Mutating a minibinder against a Syntrophomonas GerAC-like protein

The target was the spore germination GerAC-like C-terminal domain-containing protein from Syntrophomonas.

Target sequence: MKKSFLLLFLLLLGFNPGCGVTELDKASIPLGLGVDVDGEQIVVSTELASPISPEQIESSSGPDFYVISGRGPTVVEAARKITLQIPRNPLWSHTNTMIIGEKLARQDMALFMDFLSRNRYVRKNIPVFVSSQSTPEEILSVKPPIEPHPSIAIKNILSLQEKQLGIYVPIDLKEMEFRFLSPGIEPLVPQVSILESDTGKRLRLEGAAVFRGRKMVGSFNEMESRGYRWMSPRRIQGGLFLVPSPLHSGKQISLELSRSQAQITPKLQEGAIIIQIKIKAEGNFYEQNEVGELFTRERFRGIEELANQEIKRQILLAINKAQELNSDVFGWGQMIKQNYPQQWEKMEGNWDELFPTVGKQIKVDFSLRRSYLADRSFKFQ

Starting sequence of the 64-residue minibinder: SEEAAAREEKAMRRLLELMLSTGDSAESAKAVLLIFRRKFGKSDNPAYREILREMEEIVRKRSQ

This is the structural model for those sequences.
């Protein structure tokens, strides 16, 4: 019995040619995926992780990744052209980041959306970006200075800046697909660009793509994106923002956000819908330099009011831009549907024309905590 | 130790990369500079002053 089991085990090992660790390592794992258009063709680009060898580690000579592109009339056909260039089908389920080309986004998202609806391999819980003034292939070809893989680098920067700075809000493929398919809400998708400098190329988060229907129609800048974040339907935490110092002209006070919650309620008033936006936020002084001079009840209230004004200003910048572009990135239409379903039936077909005319009322209540230790647990990792 | 100093310098340079890789506003750069000073301001690492000077120059340029 022991000899028969050993012989059977050895036979199983002997009949698995090509299943070695070296073949899996050389299969090149897709880490980033880009989709764009060039003329009438779809272009799919993928960042494939390179196999690591002891020689490459010691010499620092080999590339950390390769970029391979394929072209075709559809996303699937373009992706199949990539498989003709490599010895094995890519493990698409390992894809960490999706980049949509700005050209495709501005032209029409229909072919990309059809791909998503039929897709069985790429996970939908991965972050999505729109390129800016560049192609996904070009972005995926940039070697980052610290993180060796561009797709992982932009994913990490997106998460880190959202937590530390509170600017661009991540969106995944599943949420983007939902918004494209749902009346009364549009996607807002962070943008990535290439910055050229004397020391070479680097990747930069810069803006967020605004969609109406199936097309990108504009972008949010940094302050508009901050305003969008304040209106998040879920509780948000983290971020730094600046308010003018009440003590020293031309100087600013940094505030760290502990938590914020938005309550957004459509109200029917005299036959019109007005969006009531209530922000309740709590924060701390981030820097201690001026805190001792600011410890009067009157000055605390003054800083809280300056924070209220700054938060409201950022929210208004976001609303004004979204209404200028006729794009309901806030989902006000869905909120109207929930609160006034019969009214929504009359508005749904015309929402793009109605959204820019919708009024708003914004109330911000920012509270400073009395803690004078601005050391709340933020650690760079 | 030398390994701890190298890890600390790498963490400092990740904050510099965050500053360079997130927009181009003076406000965001100032925020990263404040995070950097708070986290590393008492460090003996010689890289601290070099990176601080570079961050301050970025903030100055974006404020113009």

All structures and effects on binding described here were computed predictions, not measurements.

The first variant paired S21D with R38Y. Once these mutations were introduced, the design became a far weaker binder in the prediction. In the starting design, which served as the template, binder Ser21 on helix 1 rested against target Ile157 and hydrogen-bonded with the backbone of target Leu203 and Leu205. Binder Arg38 on helix 2 formed a salt bridge with target Glu256 and lay against target Tyr286. The variant could not be placed reliably on the target. Burying a charge at position 21 or losing the salt bridge could each have been responsible, and neither mutation was kept.

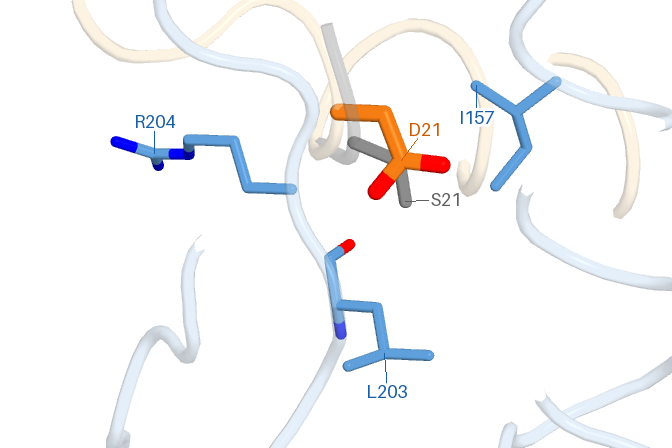
S21D, with the variant laid onto the template's pose, showing the old side chain in gray, the new one in orange and target Ile157, Leu203 and Arg204 in blue. Each close-up shows one of several predicted models, with close polar atoms joined by dashes; a bond that most other predictions lack is treated as absent in the text.

Should R14A be adopted, the prediction indicated, the target would be held more weakly. Binder Arg14 on helix 1 only grazed target Ile146, and alanine only grazed target Leu160. Elsewhere, binder Glu27 gained contact with target Leu242, while binder Glu17, Ser21 and Thr22 lost their respective links to target Arg202, Leu203 and Gln161. Alanine may have been too short to cover the hydrophobic surface near position 14. The template stayed as it was.

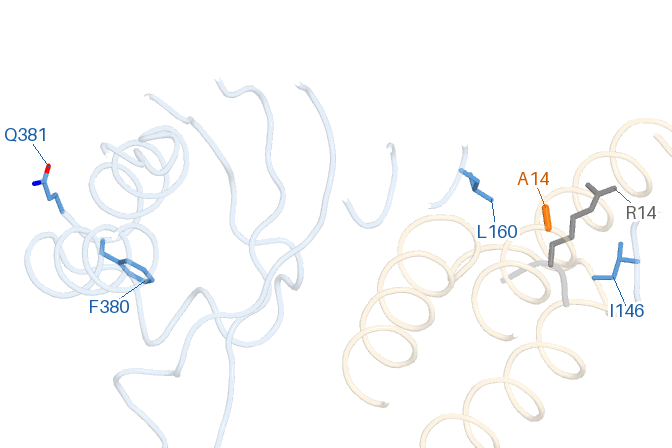
R14A beside target Ile146, Leu160, Phe380 and Gln381.

Versus the template, K39R was predicted to bind worse. Binder Lys39 on helix 2 had no consistent contact with the target, yet with arginine there the binding arrangement became uncertain. Both side chains are positively charged, and the contacts did not explain the result. Lysine was retained.

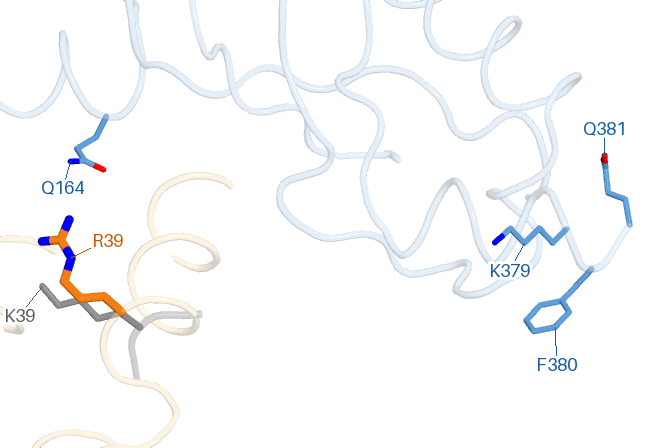
K39R with target Gln164, Lys379, Phe380 and Gln381.

Once D24E was introduced, modelled binding became far weaker. Binder Asp24, in the loop between helices 1 and 2, sat close to another negative charge, target Glu206. Glutamate keeps that charge on a longer side chain and may have brought the two closer, although the variant gave no dependable complex in which to check. The mutation was dropped.

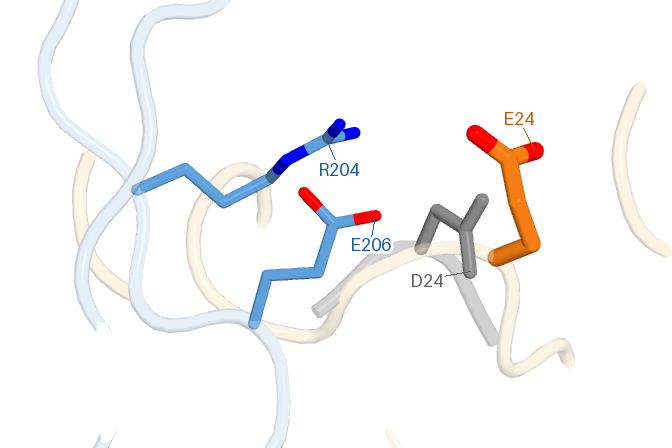
D24E near target Arg204 and Glu206.

Were I35E adopted, the target would be expected to be held far more weakly. Binder Ile35 on helix 2 nestled against target Leu240 and Tyr286, whereas the glutamate variant found no convincing position on the target. A carboxylate is costly to remove from water, and these largely nonpolar neighbours probably offered little in return. Ile35 stayed.

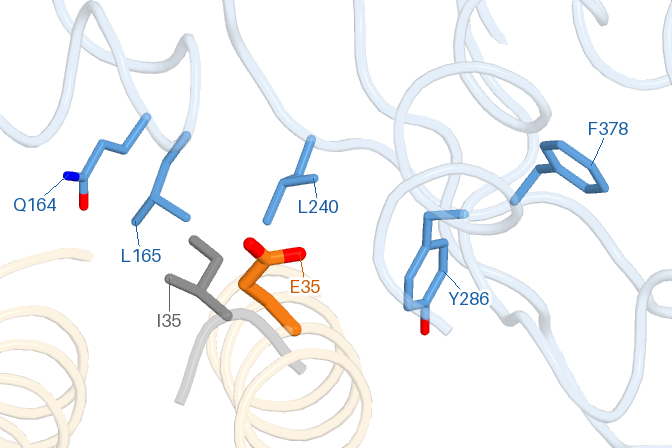
I35E among target Gln164, Leu165, Leu240 and Tyr286.

Compared with the template, L18Y was computed to bind far worse. Binder Leu18 on helix 1 fitted against Leu160 and Gln161 on a target helix. With tyrosine, the binder's placement was no longer trustworthy. Where helices meet, shape matters as well as hydrophobicity, and a rigid ring with a polar tip may not have fitted the space that leucine filled. The variant was set aside.

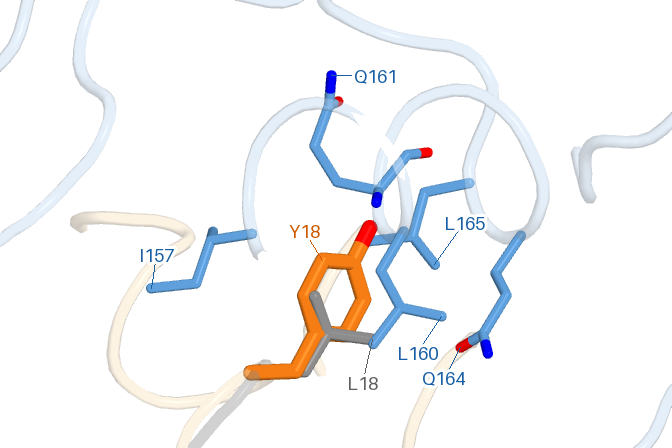
L18Y, with the variant laid onto the template's pose, beside target Ile157, Leu160, Gln161, Gln164 and Leu165.

With L34Q in place, the design became a much weaker predicted binder. Binder Leu34 on helix 2 lay against Tyr286 and Glu287 in a target loop, and no reliable complex emerged with glutamine. The two side chains are broadly similar in size, which suggested that the polar amide was a poor substitute for leucine's branched hydrocarbon. The template kept Leu34.

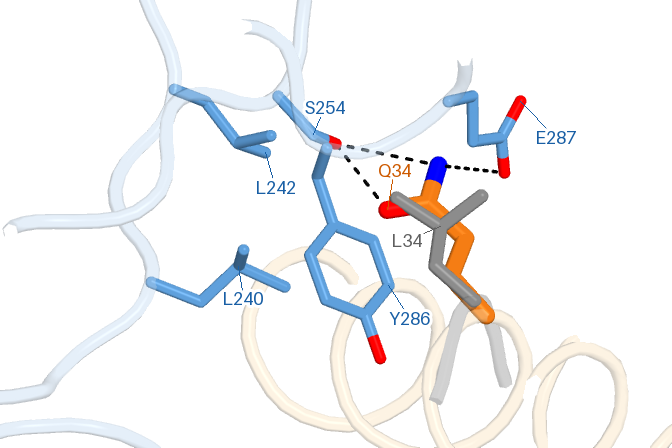
L34Q with target Leu240, Leu242, Ser254, Tyr286 and Glu287.

Should I35W be adopted, the target would be held more weakly, according to the prediction. Tryptophan kept isoleucine's contacts with target Leu240 and Tyr286 and also reached target Ser254, Glu256 and Phe285, but the binder shifted. Among the gains was a salt bridge from binder Asp24 to target Arg204. Meanwhile, binder Glu17 left target Pro145, binder Val32 left target Leu165, and binder Ser21 lost its hydrogen bond to target Leu203. The bulky ring apparently made room for itself at the expense of the overall fit, so extra contacts at one residue were a poor guide to the whole. It was not carried forward.

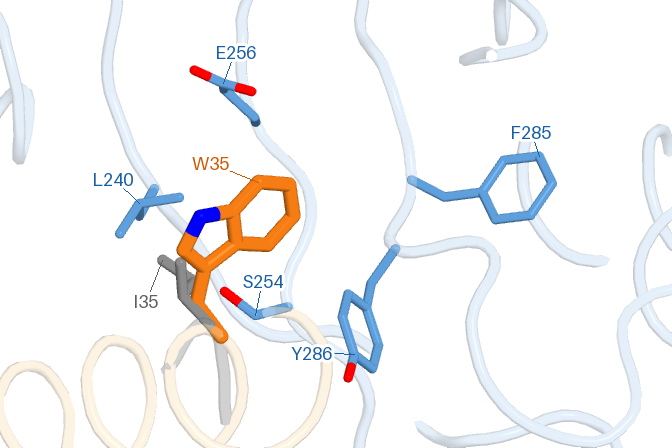
I35W, with the old binder laid onto the new pose, among target Leu240, Ser254, Glu256, Phe285 and Tyr286.

Versus the template, G23Y bound far worse in the model. Binder Gly23, in the loop after helix 1, used its backbone to hydrogen-bond with target Arg204 and with the backbone of target Leu205. The tyrosine variant had no well-defined binding position. Glycine permits tight turns and close backbone approaches, and a large side chain could have prevented either. Glycine remained.

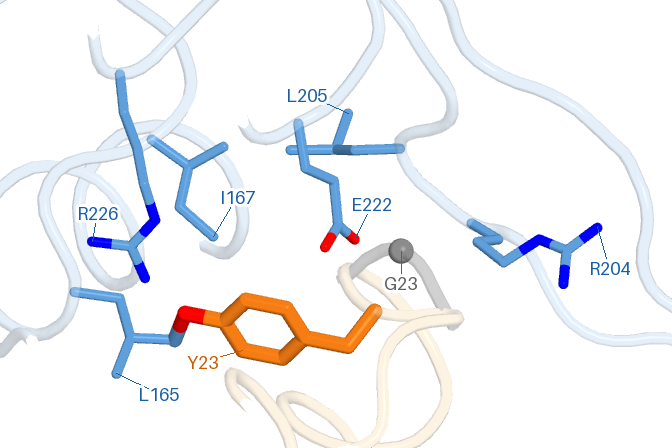
G23Y with target Leu165, Ile167, Arg204, Leu205, Glu222 and Arg226.

Once E17V and S21Q were introduced together, predicted binding became far weaker. Binder Glu17 on helix 1 had touched target Pro145 and Ile146 and formed a salt bridge with target Arg202, while binder Ser21 had been tucked against the target backbone. The new side chains' contacts could not be assigned with confidence. Valine cannot make a salt bridge, and glutamine may have been too long for serine's place. Both variants that replaced Ser21 fared badly, but each carried a second mutation, so the cause remained open. The template was unchanged.

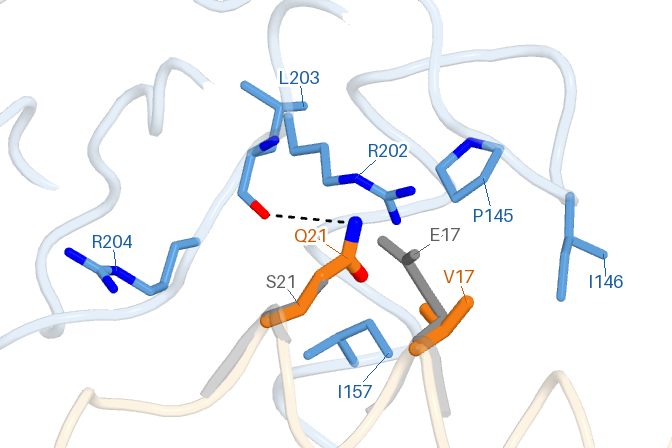
E17V and S21Q near target Pro145, Ile146, Ile157, Arg202, Leu203 and Arg204.

Were A31L adopted, the target would be expected to be held more tightly. Binder Ala31 on helix 2 reached only target Leu240, whereas leucine spanned both Leu240 and Leu242. Binder Glu27 also met target Leu242, and binder Ser28 gained a hydrogen bond to target Glu222. Fuller coverage of this hydrophobic patch probably outweighed the loss of the links from binder Glu17, Ser21 and Thr22 to target Arg202, Leu203 and Gln161. R14A had lost those same links with the opposite outcome, so they alone did not decide either result. The A31L variant became the template.

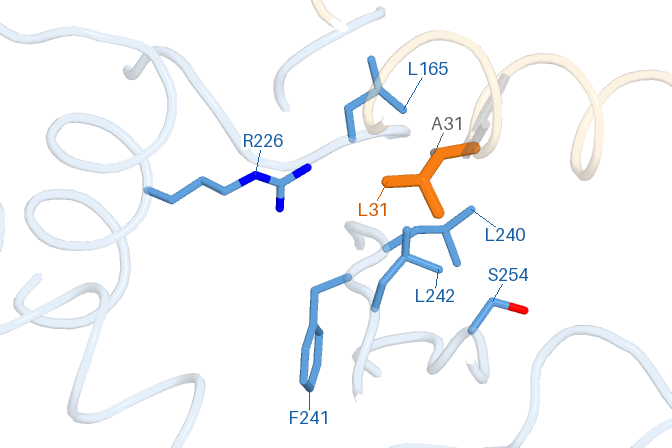
A31L among target Leu165, Arg226, Leu240, Phe241, Leu242 and Ser254.

Versus this new template, the variant with R14M and E17L was predicted to bind about equally well. Binder Arg14 had merely brushed target Ile146 and Leu160, and methionine settled against Ile146. Binder Leu17 touched target Pro145 and Ile157, just as glutamate did in this template. Binder Glu27 also came near the like charge of target Glu310. The mutations might each have been neutral or might have cancelled out, and the pair was not adopted.

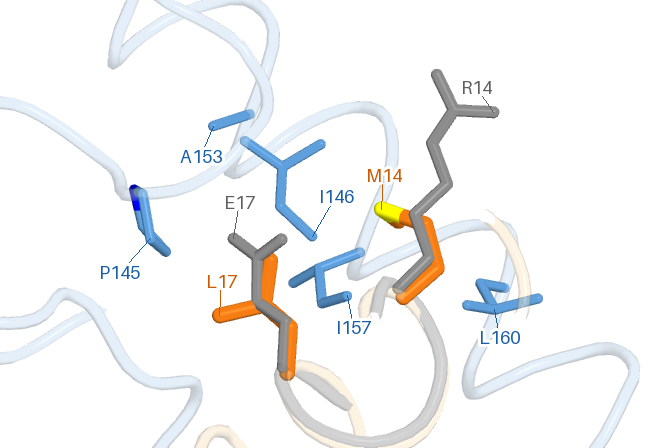
R14M and E17L beside target Pro145, Ile146, Ala153, Ile157 and Leu160.

Once L20A and R53A were introduced, the design became a tighter binder in the prediction. Binder position 20 on helix 1 leaned on target Arg202 as either leucine or alanine, while position 53 on helix 3 had no lasting target contact in either form. Binder Glu17 regained its salt bridge with target Arg202, binder Ser21 its hydrogen bond to target Leu203, and binder Thr22 its contact with target Gln161. In exchange, binder Leu18, Ser28 and Ile35 lost contacts with target Leu165, Glu222 and Gln164, respectively. A smaller residue at position 20 may have let helix 1 seat better, and alanine may have stabilized helix 3, but neither mutation was tested alone. Both joined A31L in the template.

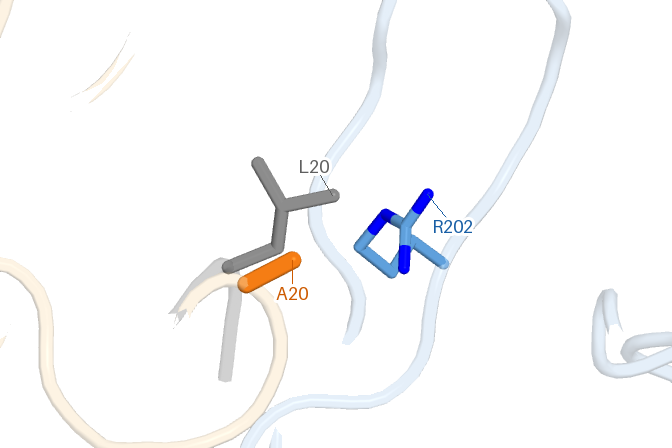
L20A next to target Arg202.

Should R14M be adopted without a partner mutation, the model indicated, the target would be held more tightly. Where binder Arg14 had skimmed target Ile146 and Leu160, methionine again rested on Ile146. A long, flexible, nonpolar side chain seemed to suit this surface better than charged arginine or short alanine. The result hinted that E17L had offset a benefit earlier, though the templates differed. R14M was kept.

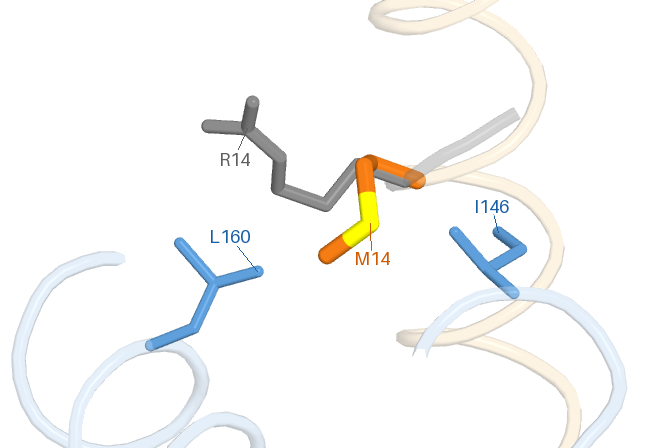
R14M beside target Ile146 and Leu160.

The best design overall carried R14M, L20A, A31L and R53A. Its interface was modelled with confidence, and it was predicted to bind far better than the starting design.

Final sequence: SEEAAAREEKAMRMLLELMASTGDSAESAKLVLLIFRRKFGKSDNPAYREILAEMEEIVRKRSQ

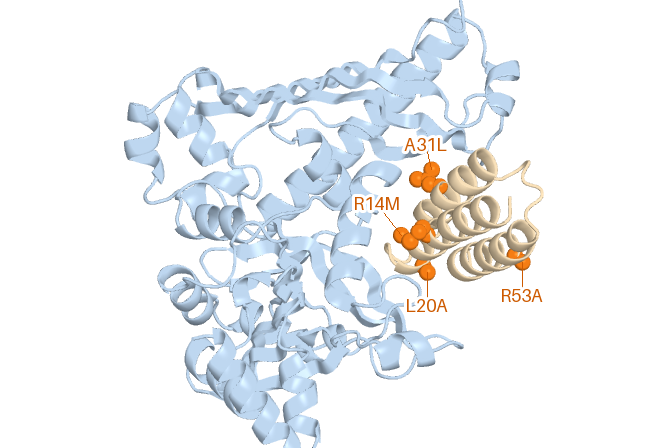
The whole final complex, with the target in pale blue, the binder in pale orange and the side chains that differ from the start as orange spheres.

Taken together, the predictions favored a binder with two helices presenting fitted aliphatic side chains and a loop lying close to the target backbone. On helix 2, that meant Leu31 across target Leu240 and Leu242, with binder Leu34, Ile35 and Arg38 gathered around target Tyr286. On helix 1, it meant Met14 on target Ile146 and binder Leu18 against target Leu160 and Gln161. Binder Ser21 and Gly23 paired their backbones with that of target Leu205, and small residues appeared to suit both places. The support for binder Ser21, Arg38, a small Ala20 and an acidic Glu17 facing target Arg202 was less direct, because those positions changed only in double mutants, as did position 53 away from the interface.

The predictions disfavored a polar side chain at binder position 34, a negative charge at 35, and the bulky aromatics tried at 18, 23 and 35. They also went against trimming position 14 to alanine and against the seemingly conservative D24E and K39R. The clearest predicted gains came from giving lightly covered hydrophobic patches on the target a nonpolar side chain long enough to reach them.